# Fitting a minibinder to a strand edge and a charged helical face

How does a small protein grip a surface whose few hydrophobic side chains lie among lysines and arginines? Covering a charged group takes away its water, and the binder must offer something in return. That is the problem posed by our target, a CarD-like/TRCF RNAP-interacting domain-containing protein from a Bacilli bacterium.

The target sequence: MFQVDDIIVYETFGVSRICEIIEKEGKLYYVIKPLNRKITVRTPVGNSKVVMRRIMTEREARHLISSLAEIEPLWVEDNKKRTQIYYEILRRGNCFDICRIIKALKSKNAERLRQKRNIPISDKNLLDRAERLLLEEISCVLKMTMEEVREHFAKYLLKH

The starting binder, 81 residues long: EIRIRDGNSVFYFEDSDGDYIYAQIEFKDNEITLRYPDPDTGDALIITIEYDEDDEDDDLDELWFEIRFLLFLLLDSIRRR

Computed backbone of the complex, before any changes:
């Protein structure tokens, strides 16, 4: 069970703070505010169908960054299956798995551009979402601006 | 299968026994309410999302995508067990 002021990741909404725990009609609810959205979510405590997790530790974030070059991309050839698998990873996966799909999408998109092929809109949206989720979490954990995080990642992900 | 009617949307999903699982999205002012059955107890589980009315249309479209995706995954999880 999470406590008030805990920093968590809620579904694909991203890094969020638990602002309150309230009771309504005999049930407990988390009041959650994503850090980069102007919304408030009230979600039942103990709902196993909703994904909530703590953000990674500072040690885990530094380890992820130092390991970026060695992380194996996860490419899925079939477009429909790719969308389903990647969204489940964004929802339930750890940050290493999110990095695997970022690397795969960036590599495939670069290949497509070299071949003068279009990038599917679904792949563009998946990559944008995956990057925002991962970088937001690292930014929060290491207390860096998003720009500082992007510079760090550019050294290791955007190699030609 | 998902169908949207009026300002209140009802989602149904046929489970493996041929029974229908119903979920509801309700819009009221600046609040969106998702109601769906708890697969273990049968009681309604309720998720509420309050948003800023001054948000731009693009921000609301992204919120809509996230809500639809969340509901799809919750219903799919119920179907699987």
């Amino acid at each position: 069970m999470f406590q008030v002021d805990d920093i968590i990741v809620y579904e694909t909404f991203g890094v969020s703070r638990i602002c309150e725990i309230i009771e309504k009609e005999g049930k407990l609810y988390y009041v959650i505010k994503p850090l980069n959205r102007k919304i408030t979510v009230r979600t039942p405590v103990g709902n196993s169908k909703v994904v909530m997790r703590r953000i990674m530790t500072e040690r885990e974030a530094r380890h992820l960054i130092s390991s970026l070059a060695e992380i194996e991309p996860l490419w899925v050839e079939d477009n429909k299956k790719r969308t389903q698998i990647y969204y489940e990873i964004l929802r339930r996966g750890n940050c290493f798995d999110i990095c695997r799909i970022i690397k795969a999408l960036k590599s495939k998109n670069a290949e497509r551009l070299r071949q003068k092929r279009n990038i599917p809109i679904s792949d563009k949206n998946l990559l944008d979402r995956a990057e925002r989720l991962l970088l937001e979490e690292i930014s929060c954990v290491l207390k860096m601006t998003m720009e500082e995080v992007r510079e760090h990642f550019a050294k290791y992900l955007l190699k030609h | 299968e998902i169908r949207i009617r009026d300002g209140n949307s009802v989602f149904y999903f046929e489970d493996s026994d041929g029974d229908y699982i119903y979920a509801q999205i309700e819009f009221k002012d600046n609040e969106i309410t998702l109601r769906y059955p708890d697969p273990d107890t049968g009681d309604a589980l309720i998720i509420t999302i309050e948003y800023d009315e001054d948000d731009e249309d693009d921000d609301l479209d992204e919120l809509w995508f996230e809500i639809r995706f969340l509901l799809f995954l919750l219903l799919d999880s119920i179907r699987r067990r």

All structures and binding effects here come from computation, with no experimental measurement.

The binder's fifth strand pairs with the target's backbone at Thr40 and Arg42, while its helix lies across target Phe13, Tyr87 and Arg91. Each candidate is made from, and compared with, the best design so far, which we call the template.

## The helical face and the paired strand

We begin with E31Y and F65Y. Binder Glu31, on the fourth strand, forms a salt bridge with target Arg42, and Phe65, on the binder's helix, rests against target Tyr87. Predicted binding is about the same. The first tyrosine only grazes Arg42 and the second lies against target Arg129, so that salt bridge seems dispensable.

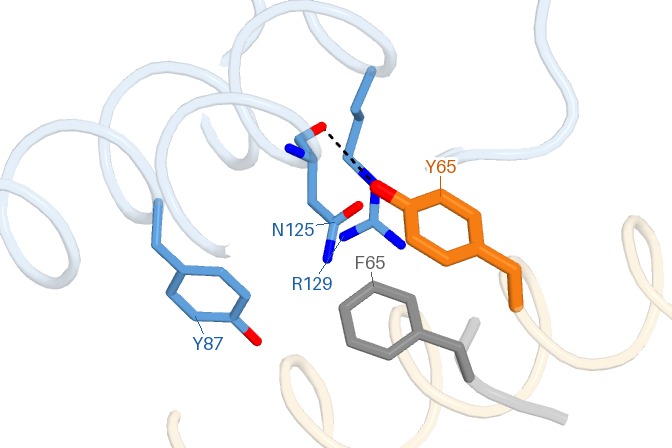
F65Y with target Tyr87, Asn125 and Arg129; close-ups show the old side chain in gray, the new in orange and target residues in blue. Dashes in these pictures mark polar contacts in a single prediction; a bond that most other predictions lack is treated as absent in the text.

Next, F65M replaces the same ring beside target Tyr87, and R81D changes the binder's last residue, which brushes target Lys49. This is an equally good predicted binder. The aspartate pairs with Lys49 while the methionine finds no lasting partner, so a gain may offset a loss.

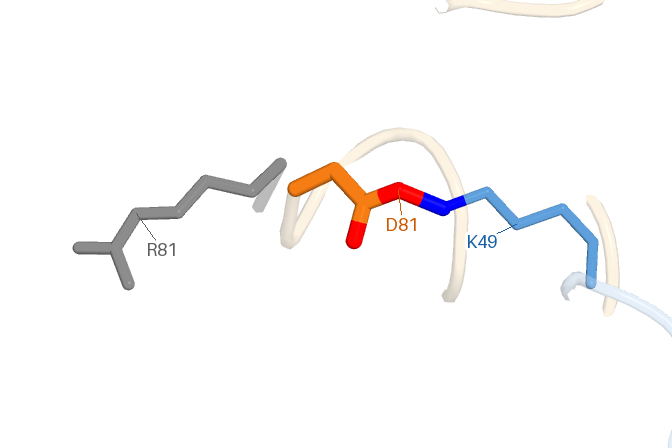
R81D beside target Lys49.

D43T alters a fifth-strand residue just within reach of target Lys27, and L73D a helix leucine lying on target Arg91. The prediction hardly moves. The threonine hydrogen-bonds to Lys27. The aspartate bridges to Arg91 but also approaches target Glu11, where repulsion may cancel the benefit.

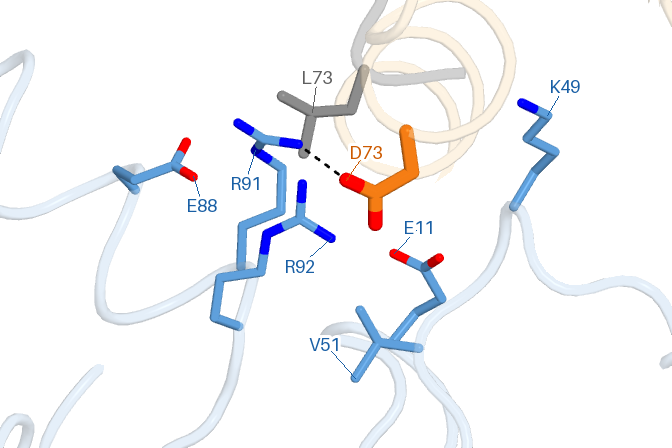
L73D among target Glu11, Glu88, Arg91 and Arg92.

Now take D43N, again near target Lys27, with E50D. Binder Glu50 pairs its backbone with target Thr40 and its charge with target Arg42. The result is a far poorer predicted binder. The complex cannot be modelled reliably, so no contacts explain the loss, and we cannot assign it to either mutation.

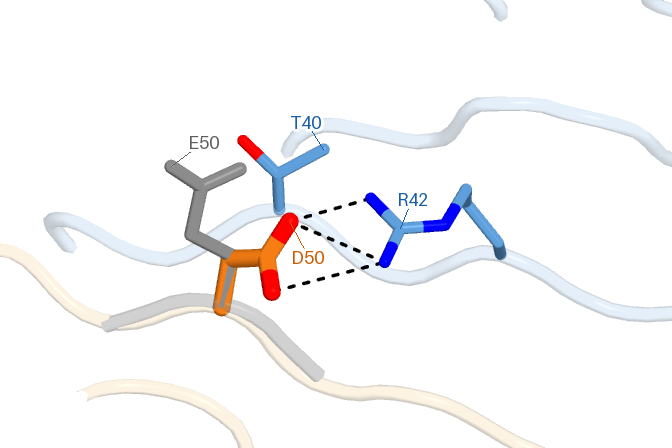
E50D with target Thr40 and Arg42.

E50V removes that charge facing target Arg42, and R81E reverses the one skimming target Lys49. Predicted binding holds level, and the starting design remains our template. The valine keeps the backbone bond to target Thr40, and the glutamate still only skims Lys49. Position 50 apparently can do without its salt bridge.

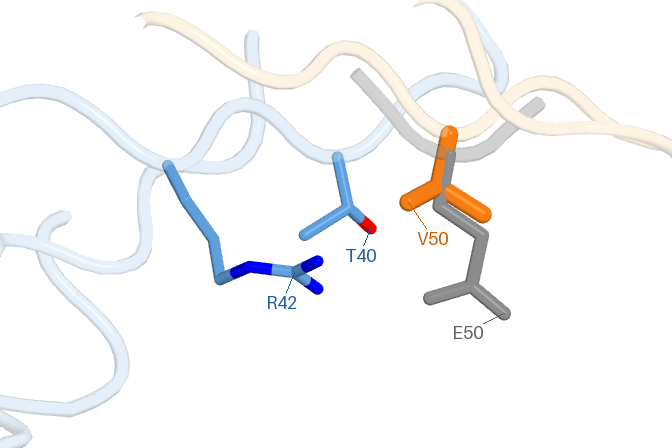
E50V with target Thr40 and Arg42.

## The helix near target Glu11 and Thr12

L70R and L73W replace helix leucines that touch target Glu11 and Arg91, respectively. Together they give a poorer predicted binder. The arginine bridges to Glu11 and meets target Thr12 and Phe13, and the tryptophan stays on Arg91. However, two other binder leucines lose contact with target Pro44 and Ile39, so the added bulk may disturb the fit.

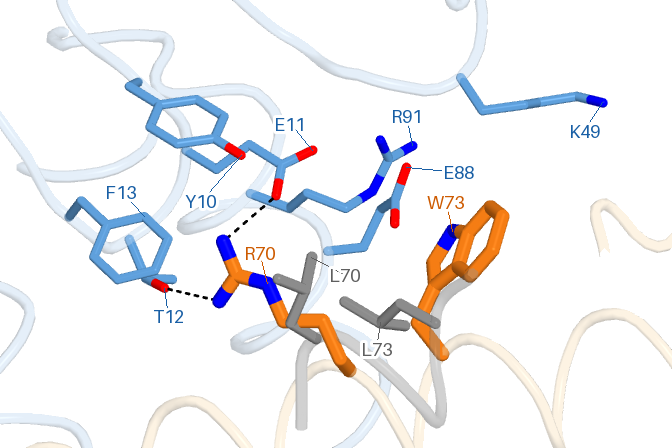
L70R and L73W with target Glu11, Thr12, Phe13 and Arg91.

L70D changes the same leucine beside target Glu11, and R80N a helix residue with no regular partner. This candidate is a better predicted binder and becomes the template. The binder shifts, and its Asp70 hydrogen-bonds to target Thr12, touches Phe13, and bridges to both Arg37 and Arg129, while binder Glu62 loses its salt bridges. Since binder Asn80 stays unengaged, the likely cause is a carboxylate placed between two arginines, though it is not tested alone.

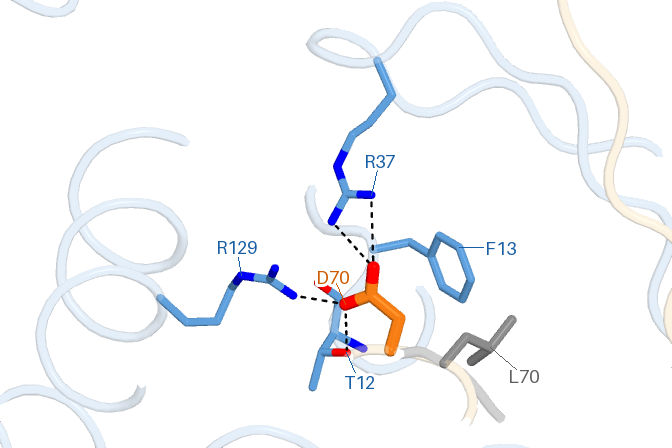
L70D with target Thr12, Phe13, Arg37 and Arg129, the old binder overlaid on the new pose.

I32V trims a fourth-strand residue outside the interface. It comes with S77N, at a helix serine that now hydrogen-bonds to target Glu88 and touches Arg91. We get a comparable predicted binder. The asparagine bonds to target Glu11 and Arg91, plausibly an even exchange of polar partners.

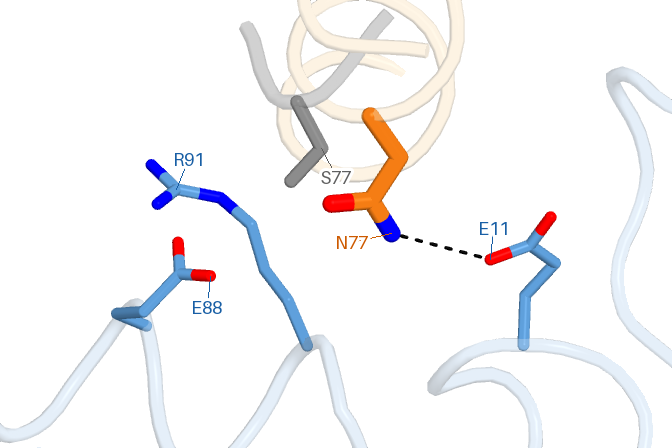
S77N with target Glu11, Glu88 and Arg91.

## The fifth strand and its adjoining loop

L45F enlarges a strand residue lying against target Pro44 and Val50, and E50W replaces the glutamate paired with target Arg42. The pair makes a better predicted binder, and both are carried forward. The phenylalanine adds contact with target Asn47. The tryptophan keeps the backbone bond and covers target Val31, Thr40 and Arg42. Aromatic rings can lie flat along an arginine, so broader packing is a reasonable explanation, with either mutation possibly contributing.

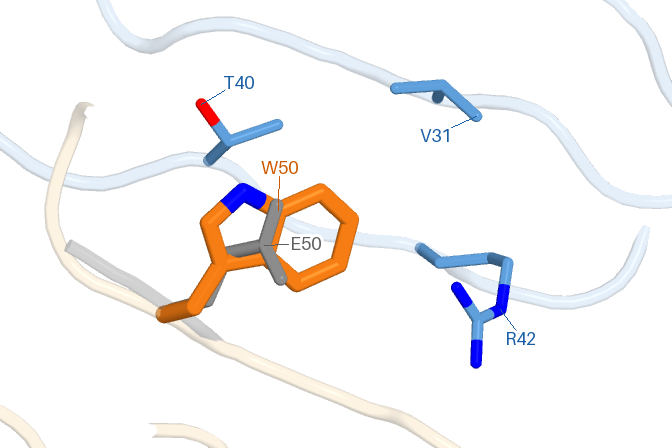
E50W with target Val31, Thr40 and Arg42.

Consider D52N, D55E and L73G. In the binder's loop, Asp52 bridges to target Lys33 and contacts Lys38 through Thr40, while binder Asp55 grazes Lys38. Binder Leu73 touches target Thr12, Tyr87 and Arg91. Predicted binding is essentially unchanged. The asparagine gives up the bridge, the glutamate leans on Lys38, and the glycine backbone bonds to Tyr87, perhaps compensating for lost packing.

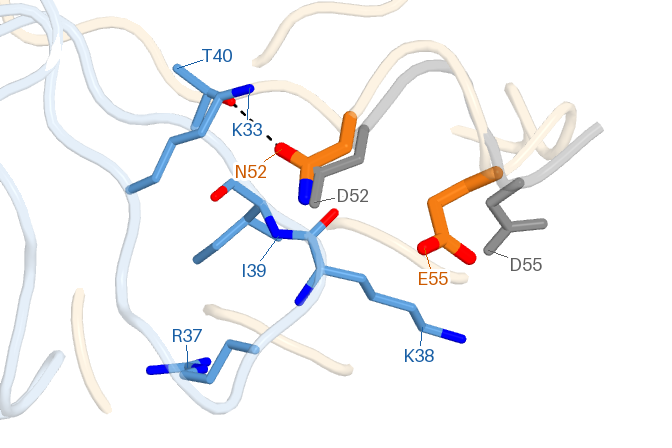
D52N and D55E with target Lys33, Lys38, Ile39 and Thr40.

F45L and W50T replace the rings over target Pro44 and Arg42, while R81Q changes a residue now touching target Lys49 and bridging to Glu88. Here we have a poorer predicted binder. The leucine loses target Asn47, the threonine trades packing for a hydrogen bond to Arg42, and the glutamine disengages. Reduced coverage of the strand may be responsible, but the three effects are entangled.

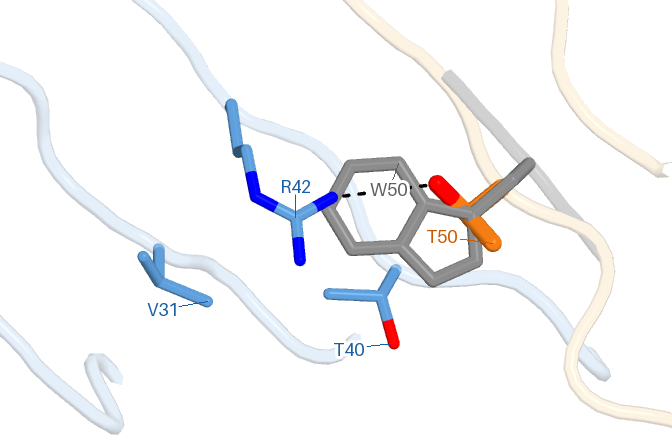
W50T with target Val31, Thr40 and Arg42.

A44Q lengthens a strand residue that scarcely reaches target Lys27, and D52E the acid paired with target Lys33. The candidate matches the template as a predicted binder. A backbone bond to Lys27 appears, and the glutamate keeps the bridge but lets go of target Ile39 and Thr40. This loop position seems tolerant.

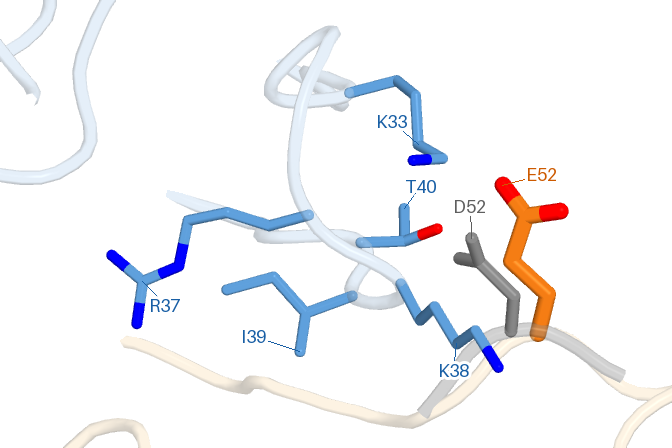
D52E with target Lys33, Lys38, Ile39 and Thr40.

## The helix's C-terminal turns and the strand alongside

A44I and D55M change residues in glancing contact with target Lys27 and Lys38, and D76E extends a helix acid that lies against and bridges to target Arg91. This yields a better predicted binder, and all three enter the template. The isoleucine still only grazes Lys27, the methionine has no stable partner, and the glutamate keeps the bridge. These contacts do not explain the gain. It may be indirect, since binder Leu63, Glu66 and Leu74 now reach target Ile39, Arg132 and Tyr10, respectively.

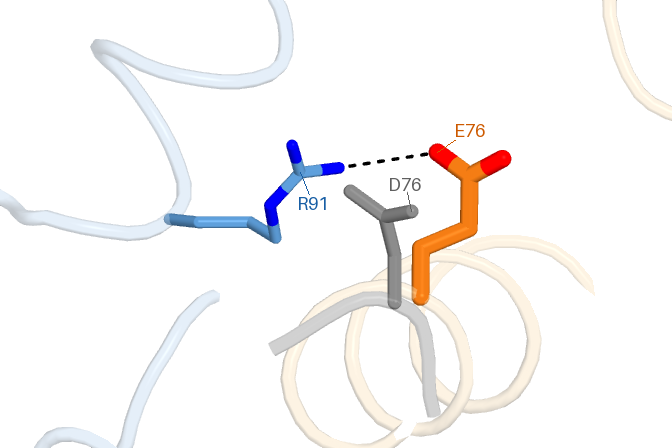
D76E beside target Arg91.

L74F and S77N both fall on the helix, where the leucine nestles against target Tyr10, Glu11 and Val50, and the serine now hydrogen-bonds to Glu11. A much poorer predicted binder results. The binder moves, leaving both new side chains in only faint contact with the target. The ring may be too large for the leucine's niche, though the asparagine could also be responsible.

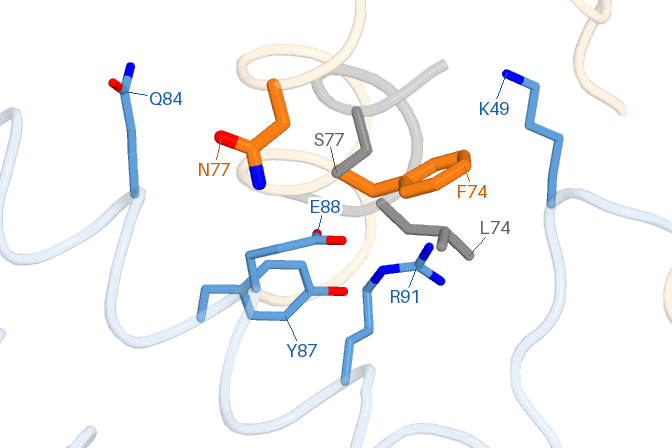
L74F and S77N with target Lys49, Gln84, Tyr87, Glu88 and Arg91, the old binder overlaid on the new pose.

Another candidate combines S77N, at the serine bonded to target Glu11, with A23V, on the third strand and out of contact. It too is a far poorer predicted binder. The binder shifts, the valine remains unengaged, and the asparagine merely brushes target Arg91. Suspicion falls on the shared S77N, yet an earlier template tolerates it, so any harm probably depends on its surroundings.

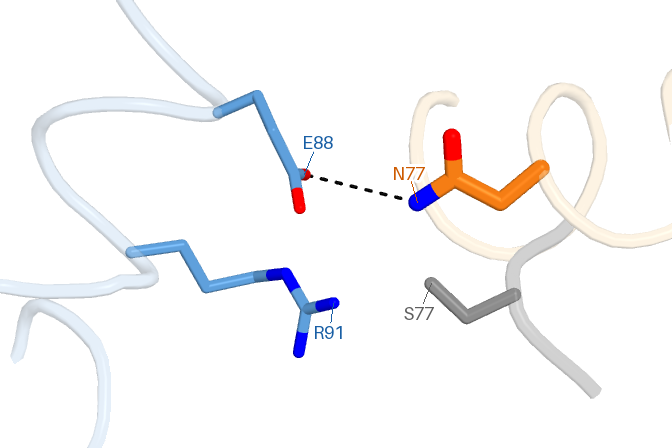
S77N with target Glu88 and Arg91, the old binder overlaid on the new pose.

W50T replaces the ring lying over target Thr40 and Arg42, and D54S a loop residue with no lasting contact. The candidate is a poorer predicted binder. The threonine retains only the backbone bond, the serine stays free, and binder Asp38 and Asp40 lose their bridges to target Lys49. Both candidates carrying W50T fall back, which suggests that the ring's packing matters, although neither isolates it.

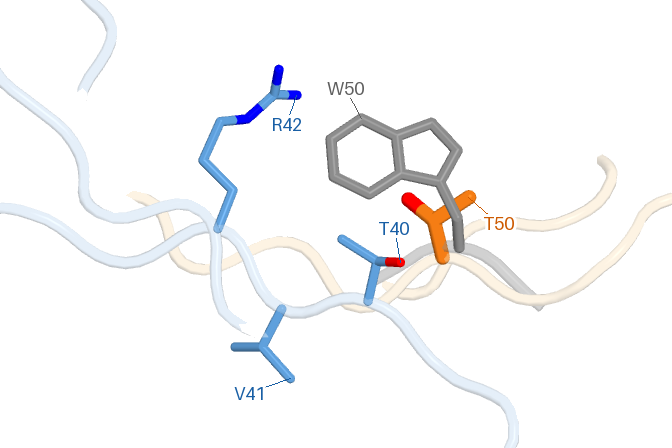
W50T with target Thr40, Val41 and Arg42.

## The interface as a whole

The best design carries A44I, L45F, E50W, D55M, L70D, D76E and R80N. It is a far better predicted binder than the start, and its interface is modelled with confidence.

Its sequence: EIRIRDGNSVFYFEDSDGDYIYAQIEFKDNEITLRYPDPDTGDIFIITIWYDEDMEDDDLDELWFEIRFDLFLLLESIRNR

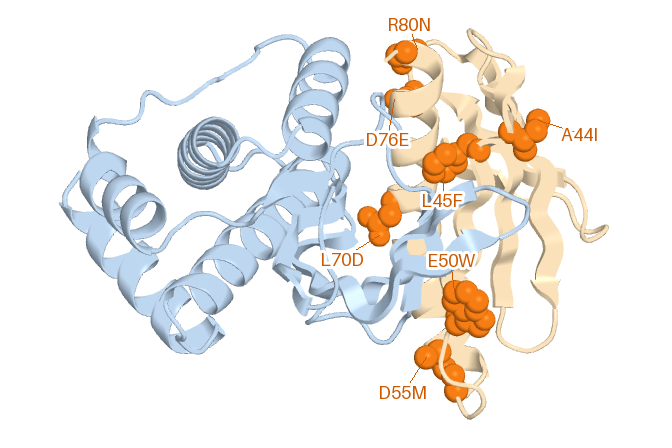
The final complex, with the target pale blue, the binder pale orange and side chains that differ from the start as orange spheres.

What does this target want? Along the strand, the predictions favor backbone pairing from binder positions 48 and 50 to target Arg42 and Thr40, with hydrophobic support: isoleucines at 47 and 49 against target Phe13 and Val41, and aromatic rings at 45 and 50.

On the helix, they favor aspartate at 70, between target Arg37 and Arg129. The best design surrounds it with acids at 66 and 76, phenylalanines at 69 and 72 on target Tyr87, leucine at 74 and serine at 77. Binder positions 52, 65 and 73 appear more forgiving.

The predictions argue against threonine in place of binder Trp50, aspartate at 50 combined with asparagine at 43, and larger pairs of side chains at 70 and 73 or at 74 and 77. An extra salt bridge does not reliably improve predicted binding: on this basic surface, where the acid sits seems to count most.